# Fitting a minibinder to a Mucorales Arf-GAP domain protein

The site on this Arf-GAP domain-containing protein from Mucorales poses a problem of mixed chemistry. Exposed aromatic and aliphatic side chains lie beside charges and free backbone groups, so a binder must cover greasy surface without stranding polar atoms. All structures and binding outcomes here are computed, with no experiment behind them.

Target sequence: MSDYKQLLLEIQKRPGNRLCFDCSAPNPQWASVSYGIFICLNCSGVHRSFGVHVSFVRSISMDKWLDDQIKKMDFGGNEKAKEFFEAQPDYSSNMTPSQKYHSRFATAYRQKLNAQATENETKQRPITRQTSTPKEHNEEEDFFTATIRSLQG

Starting binder: SMKEEVMKRVIEEMEEAIEKMKKKKDPEAKEVVKEGEKVVENLRKGPPENLKDFLINYQYYRVYLREGDDENAKEYLKRMDKEVKKSLQ

Structure prediction before any mutation:
């Protein structure tokens, strides 16, 4: 039995995490690790359409989870993401998902969350060159990511 | 065309990954190979109807393959194949 499934279930008990971040559908079974949010199947499809560099989607029940991914869900959560987005001067409740997740504040939140997960790991152990390797799928924009962006534009 | 160039690169990357996977002997790896070869064969018949959706699934296939998650790699190969088959009807 995987420990991460129990951890995710405990995290999902927190305020806001029992409803899809984007549409409020109950009992979301998917997540965007990039934003530390819980989302429903339908919204997970929308997030996948942005590409992994904008939103990296994982299934709570079907995917394997790495420690830094769990940390992002632990540091984040739907409530914190909502508070951050709604505090932004350019945020509007009328934004489409594409507008919201391609915005400057979504990029800032994604980077903030990633730094929080990495910083805590660094504080627990010395800074090593290992920490630069797990992000290699975003270390350089690959041909397919650029192609997807071009098709979206 | 851009679509042709993209599909050529997908096929090349998939064939390379399939050859590496064939060196593994476990049954789950063999199933990934079989599904991957099916996708490549169908791609040679024509491009997917929705190129963007195909590439999104391909990105996740690459992630799962890199992680050694053969079950999910196989699932996304099936999703990729579904996109290609739509254009072959």
């Amino acid at each position: 039995m995987s420990d991460y499934k129990q951890l995710l279930l405990e995290i999902q008990k927190r305020p806001g995490n029992r409803l899809c971040f984007d549409c409020s559908a109950p009992n979301p079974q998917w997540a965007s690790v990039s934003y530390g949010i819980f989302i429903c199947l339908n919204c997970s499809g929308v997030h996948r359409s942005f590409g992994v560099h904008v939103s990296f989607v994982r299934s709570i029940s079907m995917d394997k989870w790495l420690d830094d991914q769990i940390k992002k869900m632990d540091f984040g959560g739907n409530e914190k993401a909502k508070e951050f987005f709604e505090a932004q001067p350019d945020y509007s409740s009328n934004m489409t998902p594409s507008q919201k997740y391609h915005s400057r504040f979504a990029t800032a939140y994604r980077q903030k969350l990633n730094a929080q997960a990495t910083e805590n790991e660094t504080k627990q152990r010395p800074i090593t060159r290992q920490t630069s390797t797990p992000k290699e799928h975003n270390e350089e924009e690959d041909f397919f990511t650029a192609t997807i962006r071009s098709l979206q534009g | 065309s851009m679509k042709e160039e993209v599909m050529k690169r997908v096929i090349e990357e998939m064939e390379e990954a399939i050859e590496k996977m064939k060196k593994k002997k476990d049954p789950e790896a063999k199933e990934v190979v079989k599904e991957g070869e099916k996708v490549v064969e169908n791609l040679r018949k024509g491009p997917p109807e929705n190129l963007k959706d195909f590439l999104i699934n391909y990105q996740y296939y690459r992630v799962y393959l890199r992680e050694g998650d053969d079950e999910n790699a196989k699932e996304y190969l099936k999703r990729m194949d579904k996109e290609v088959k739509k254009s072959l009807q």

The helical binder presents mainly its first and third helices. Each design makes swaps in the incumbent, the best binder so far, and is compared with it.

## Pro6 and Leu59

We begin with proline in place of Val6, which rests on target Phe143, and leucine in place of Gln59, which hydrogen-bonds to target Thr145. Introduce both and what you get is a steep decline in predicted binding. No reliable pose emerges. Proline may disrupt the first helix, and leucine cannot make that hydrogen bond; either could be responsible.

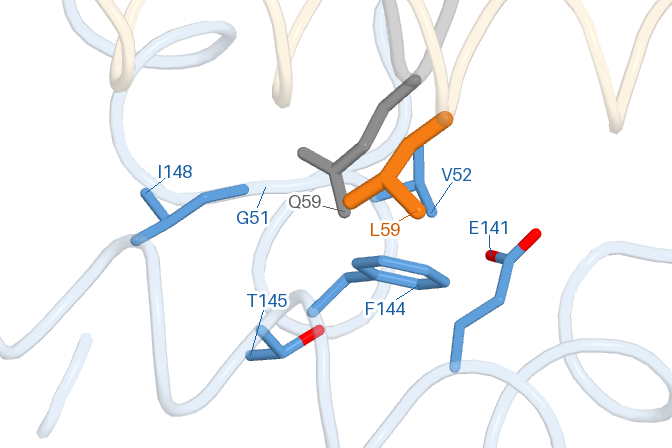
Leucine in place of Gln59 near target Val52, Thr145 and Ile148, with the old side chain gray, the new orange and target residues blue. Only one of the repeated predictions is pictured each time, with dashes for its possible hydrogen bonds; a bond that most other predictions lack is treated as absent in the text.

## Leu52

This design puts leucine in place of Lys52, which lies against target Leu151 and Gln152. Here the swap raises predicted binding. Leucine keeps both contacts and adds target Ile148, probably suiting this greasy helix face better than a charged residue. It becomes part of the incumbent.

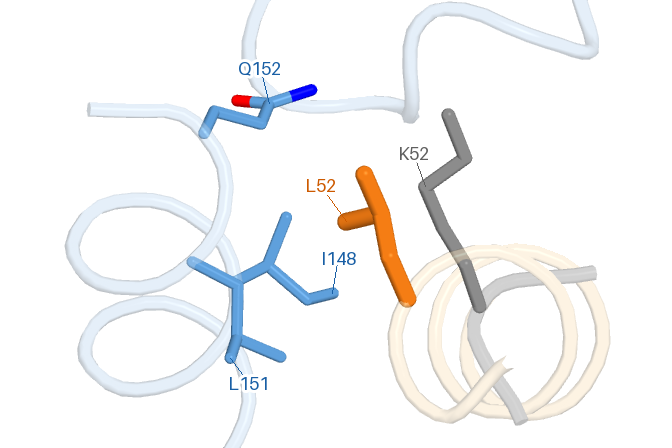
Leucine in place of Lys52, with target Ile148, Leu151 and Gln152.

## Leu73

Next comes leucine in place of Ala73, a fourth-helix residue with no persistent target contact. Basically, this pushes predicted binding nowhere. Leucine also stays off the target, although binder Val6 picks up target Thr147. The incumbent stands.

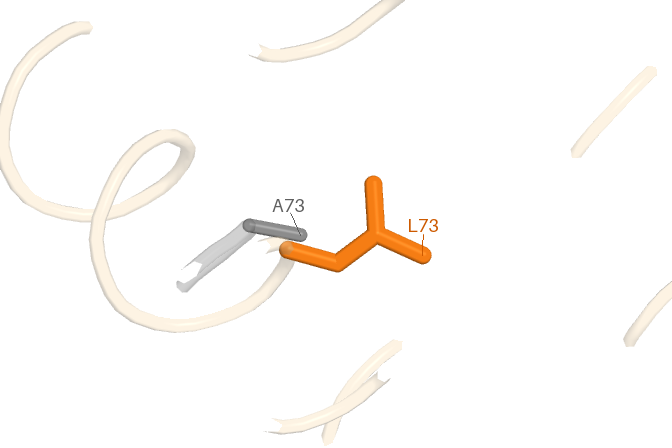
Leucine in place of Ala73, with no target residue near enough to draw.

## Gln52 and Ser62

Glutamine in place of Leu52 alters the contact with target Ile148, Leu151 and Gln152. With it comes serine in place of Arg62, which pairs with target Asp142 and leans on Phe144. This binder is predicted to be far looser than the incumbent. Glutamine gives up Ile148 and serine reaches neither partner, so lost packing and a lost salt bridge may both contribute.

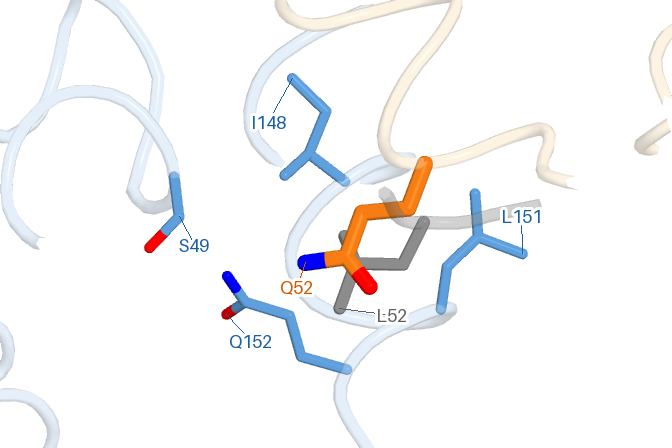
Glutamine in place of Leu52, with target Ile148, Leu151 and Gln152.

## Tyr9 and Ser59

We put tyrosine in place of Arg9, which lies across target Phe143 and Phe144, and serine in place of Gln59, which now touches target Val52 and Ile148 besides bonding to Thr145. Bearing these swaps, the binder is expected to bind much less strongly. Its placement becomes uncertain. Serine may be too short, but tyrosine could share the blame.

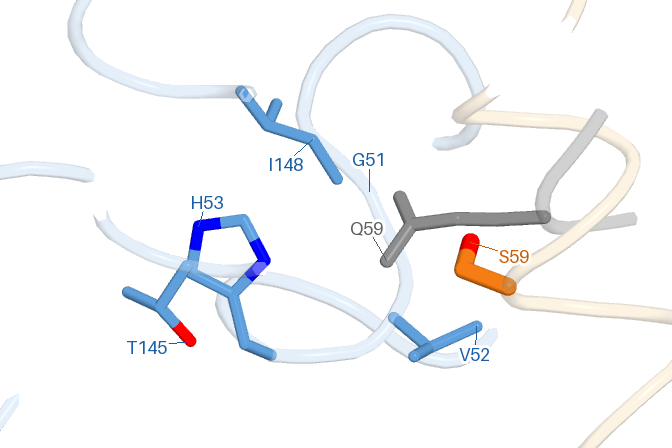
Serine in place of Gln59, with target Val52, Thr145 and Ile148.

## Asn59

Asparagine in place of Gln59 shortens the side chain that meets target Val52, Thr145 and Ile148. Introduce it and predicted binding falls sharply, with no dependable pose. Since the amide survives and only a methylene goes, reach seems to matter as well as polarity.

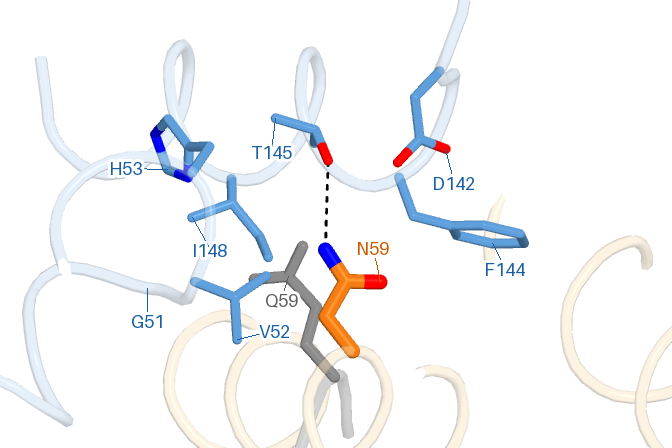
Asparagine in place of Gln59, with target Val52, Thr145 and Ile148.

## Ile55 and Leu60

Isoleucine in place of Leu55 changes the contact with target Thr147 and Ile148. Alongside it is leucine in place of Tyr60, which covers target Arg48, Val52 and Phe56 and bonds to the Ser55 and Val57 backbone. Here the pair greatly lowers predicted binding, leaving the pose unresolved. Leucine lacks tyrosine's ring and hydroxyl, while isoleucine's earlier branching may fit poorly.

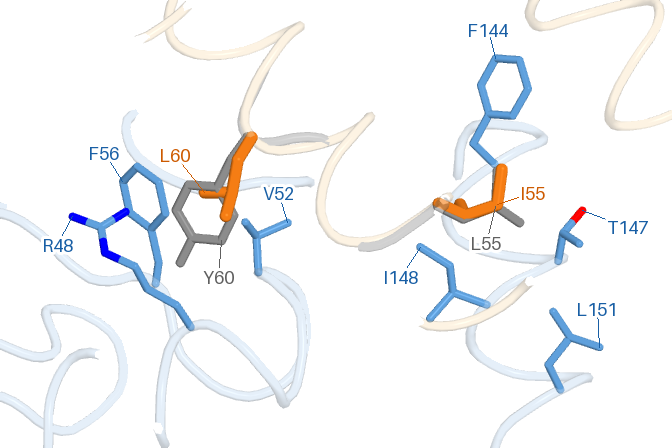
Isoleucine in place of Leu55 and leucine in place of Tyr60, overlaid on the earlier pose near target Arg48, Phe56 and Ile148.

## Leu56 and Arg67

This design has leucine in place of Ile56, which touches target Ser49, Gly51 and Ile148, and arginine in place of Glu67, which pairs with target Arg58 and bonds through backbone to target Lys64. Basically, the swaps push predicted binding far downward. No trustworthy pose remains. Arginine facing arginine suggests repulsion, though leucine's shape may also matter.

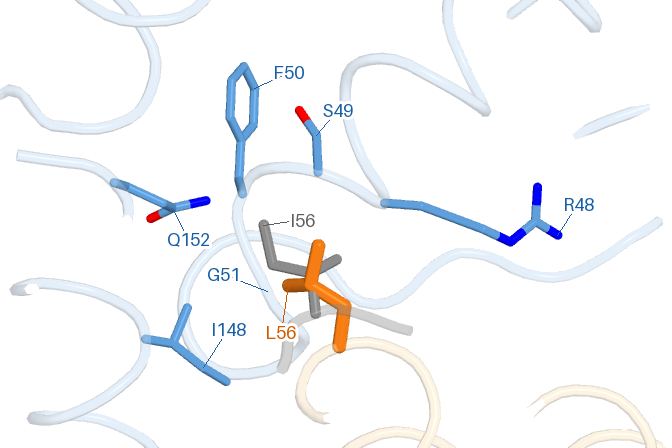
Leucine in place of Ile56, with target Ser49, Gly51 and Ile148.

## Met59 and Ser63

Methionine in place of Gln59, the partner of target Val52, Thr145 and Ile148, accompanies serine in place of Val63, which rests on target Phe56. The modelled binder is much looser than the incumbent and lacks a credible pose. Methionine has length but no amide, and serine offers little to an aromatic ring; either might explain it.

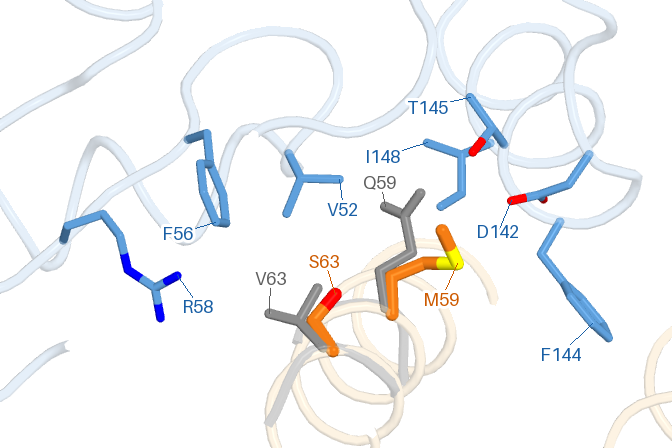
Methionine in place of Gln59 and serine in place of Val63, overlaid on the earlier pose near target Val52, Phe56 and Thr145.

## Tyr67

Now we try tyrosine in place of Glu67, the salt-bridge partner of target Arg58. Bearing this swap, the binder is predicted to hold the target far more weakly. Its position is uncertain. Taken with the arginine design, this suggests that an acid belongs here.

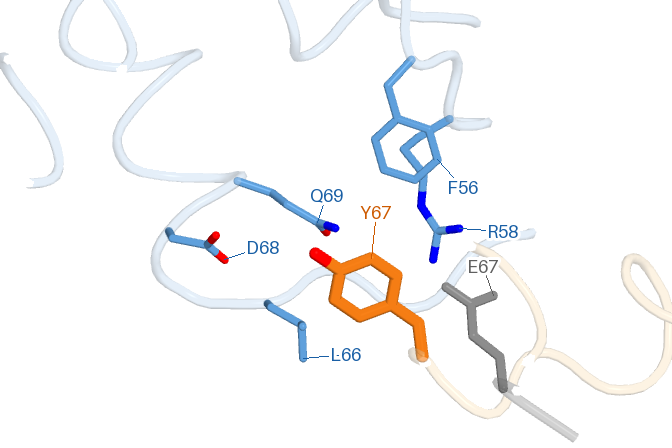
Tyrosine in place of Glu67, with target Arg58, Leu66 and Gln69.

## Ala7 and Leu73

Alanine in place of Met7 joins leucine in place of Ala73; neither original residue steadily touches the target. Introduce both and predicted binding improves, making this the incumbent. Neither newcomer engages the target, but binder Leu55 gains target Phe144, binder Gln59 bonds to the target's Val52 backbone, and binder Ile56 loses target Ile148. Leu73 alone was neutral, so Ala7 or the combination matters, perhaps through internal repacking.

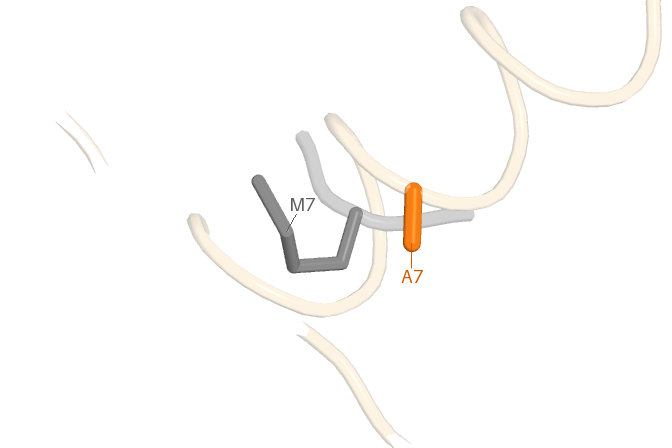
Alanine in place of Met7, with no target residue within drawing range.

## Thr62 and Ala63

We put threonine in place of Arg62, the partner of target Asp142 and Phe144, and alanine in place of Val63, against target Phe56. Here the swaps lower predicted binding. Alanine still touches Phe56, whereas threonine loses both partners. The missing salt bridge is a plausible cause, though thinner packing could contribute.

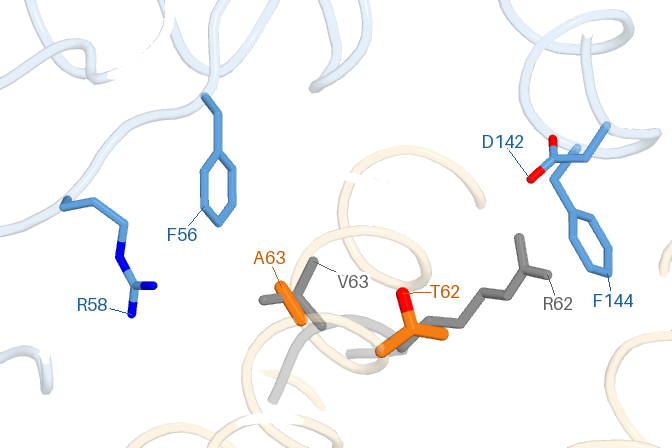
Threonine in place of Arg62 and alanine in place of Val63, with target Phe56, Asp142 and Phe144.

## Phe58 and Ile76

Phenylalanine in place of Tyr58, which lies on target Phe144, comes with isoleucine in place of Tyr76, which hydrogen-bonds to target Arg48. Basically, the pair pushes predicted binding upward, and both are carried forward. Phenylalanine keeps the ring contact. Isoleucine only grazes Arg48, which now bonds to binder Asn57.

Binder Gln59 also gains a bond to target His53, binder Val63 reaches target Val52, and binder Asp69 no longer sits close to the like-charged target Asp63. The interface seems to settle better, but neither swap can be credited alone.

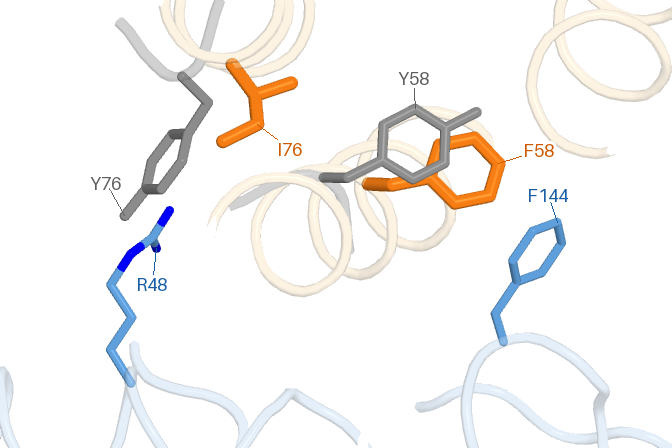
Phenylalanine in place of Tyr58 and isoleucine in place of Tyr76, with target Arg48 and Phe144.

## Phe62 and Thr72

Next are phenylalanine in place of Arg62, which engages target Asp142 and Phe144, and threonine in place of Asn72, which hydrogen-bonds to target Asp63. This binder is predicted to be far looser than the incumbent. Neither replacement holds a target contact, and the recently gained bonds to target Arg48 and His53 vanish. A ring apparently cannot stand in for arginine, although the threonine confounds that reading.

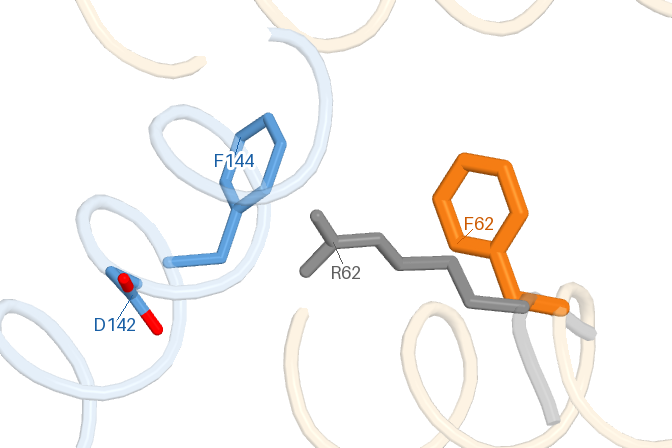
Phenylalanine in place of Arg62, with target Asp142 and Phe144.

## Lys69

Lysine in place of Asp69 changes a loop residue now salt-bridged to target Arg58. Bearing this swap, the binder is expected to bind much less strongly. No convincing pose survives, probably because attraction has become repulsion.

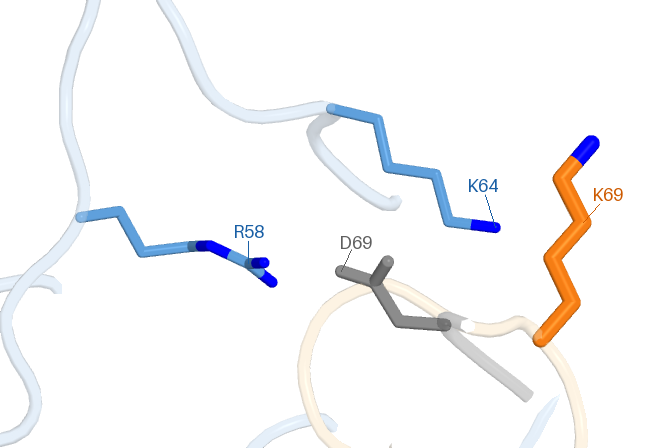
Lysine in place of Asp69, overlaid on the earlier pose near target Arg58 and Lys64.

## His59 and Trp60

Histidine in place of Gln59 alters contacts with target Gly51, Val52, His53 and Ile148. Tryptophan in place of Tyr60 alters those with target Arg48, Val52, Phe56 and Val57. Introduce both and predicted binding drops steeply. The binder moves, with histidine meeting target Pro89 and tryptophan meeting target Asp90, Arg104, Phe105 and Ala108. The bulkier rings may not fit the original site.

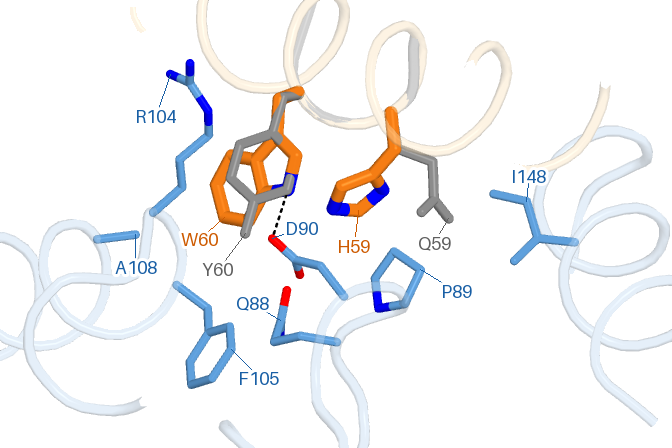
Histidine in place of Gln59 and tryptophan in place of Tyr60 near target Pro89, Asp90 and Phe105, with the old binder overlaid on the new pose.

## Gly59 and Phe66

Glycine in place of Gln59 removes the side chain beside target Val52 and His53. With it comes phenylalanine in place of Arg66, which bonds to the target's Thr133 backbone. Here the swaps sharply lower predicted binding. Glycine merely brushes target Ser61 and Met62, while phenylalanine lands on target Lys5, Gln6 and Leu9. Losing both polar anchors may displace the binder.

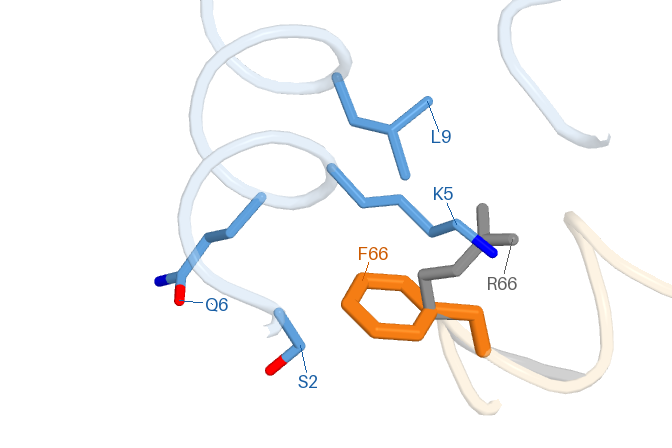
Phenylalanine in place of Arg66 near target Lys5, Gln6 and Leu9, with the old binder overlaid on the new pose.

## What this target wants

The best design carries Ala7, Leu52, Phe58, Leu73 and Ile76. It has a confidently modelled interface and is predicted to bind far better than the starting binder.

Final binder: SMKEEVAKRVIEEMEEAIEKMKKKKDPEAKEVVKEGEKVVENLRKGPPENLLDFLINFQYYRVYLREGDDENLKEILKRMDKEVKKSLQ

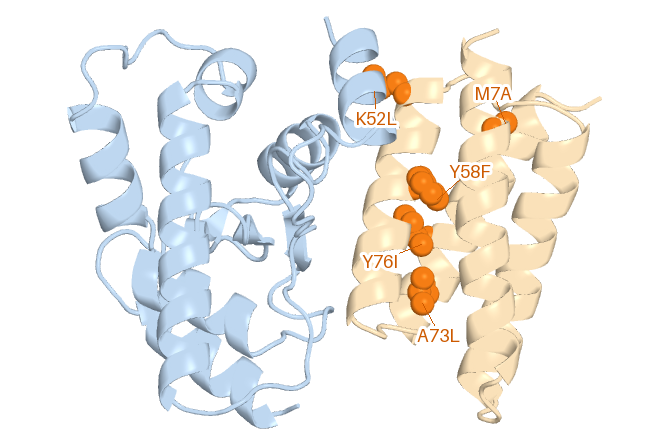
The whole final complex, with the target pale blue, the binder pale orange and side chains differing from the start as orange spheres.

The predictions favor hydrophobic cover for the target helix running from Phe143 to Gln152. The binder supplies it with Val6, Val10, Leu52, Leu55 and Phe58, and leucine at 52 is the best-isolated gain. Binder Tyr60 and Val63 cover target Val52 and Phe56, with the tyrosine also bonding to backbone.

Between those patches, the predictions favor glutamine at binder position 59, with its long reach and amide. Every design replacing it fares much worse, although only asparagine is tested alone. They also favor acids at binder positions 67 and 69, facing target Arg58, and arginine at 62, facing target Asp142, though that arginine is never swapped by itself.

On this evidence, avoid shortening Gln59, removing or reversing those charges, and probably resizing Tyr60. Positions away from the target deserve attention too, since packing within the binder may tune how its interface sits.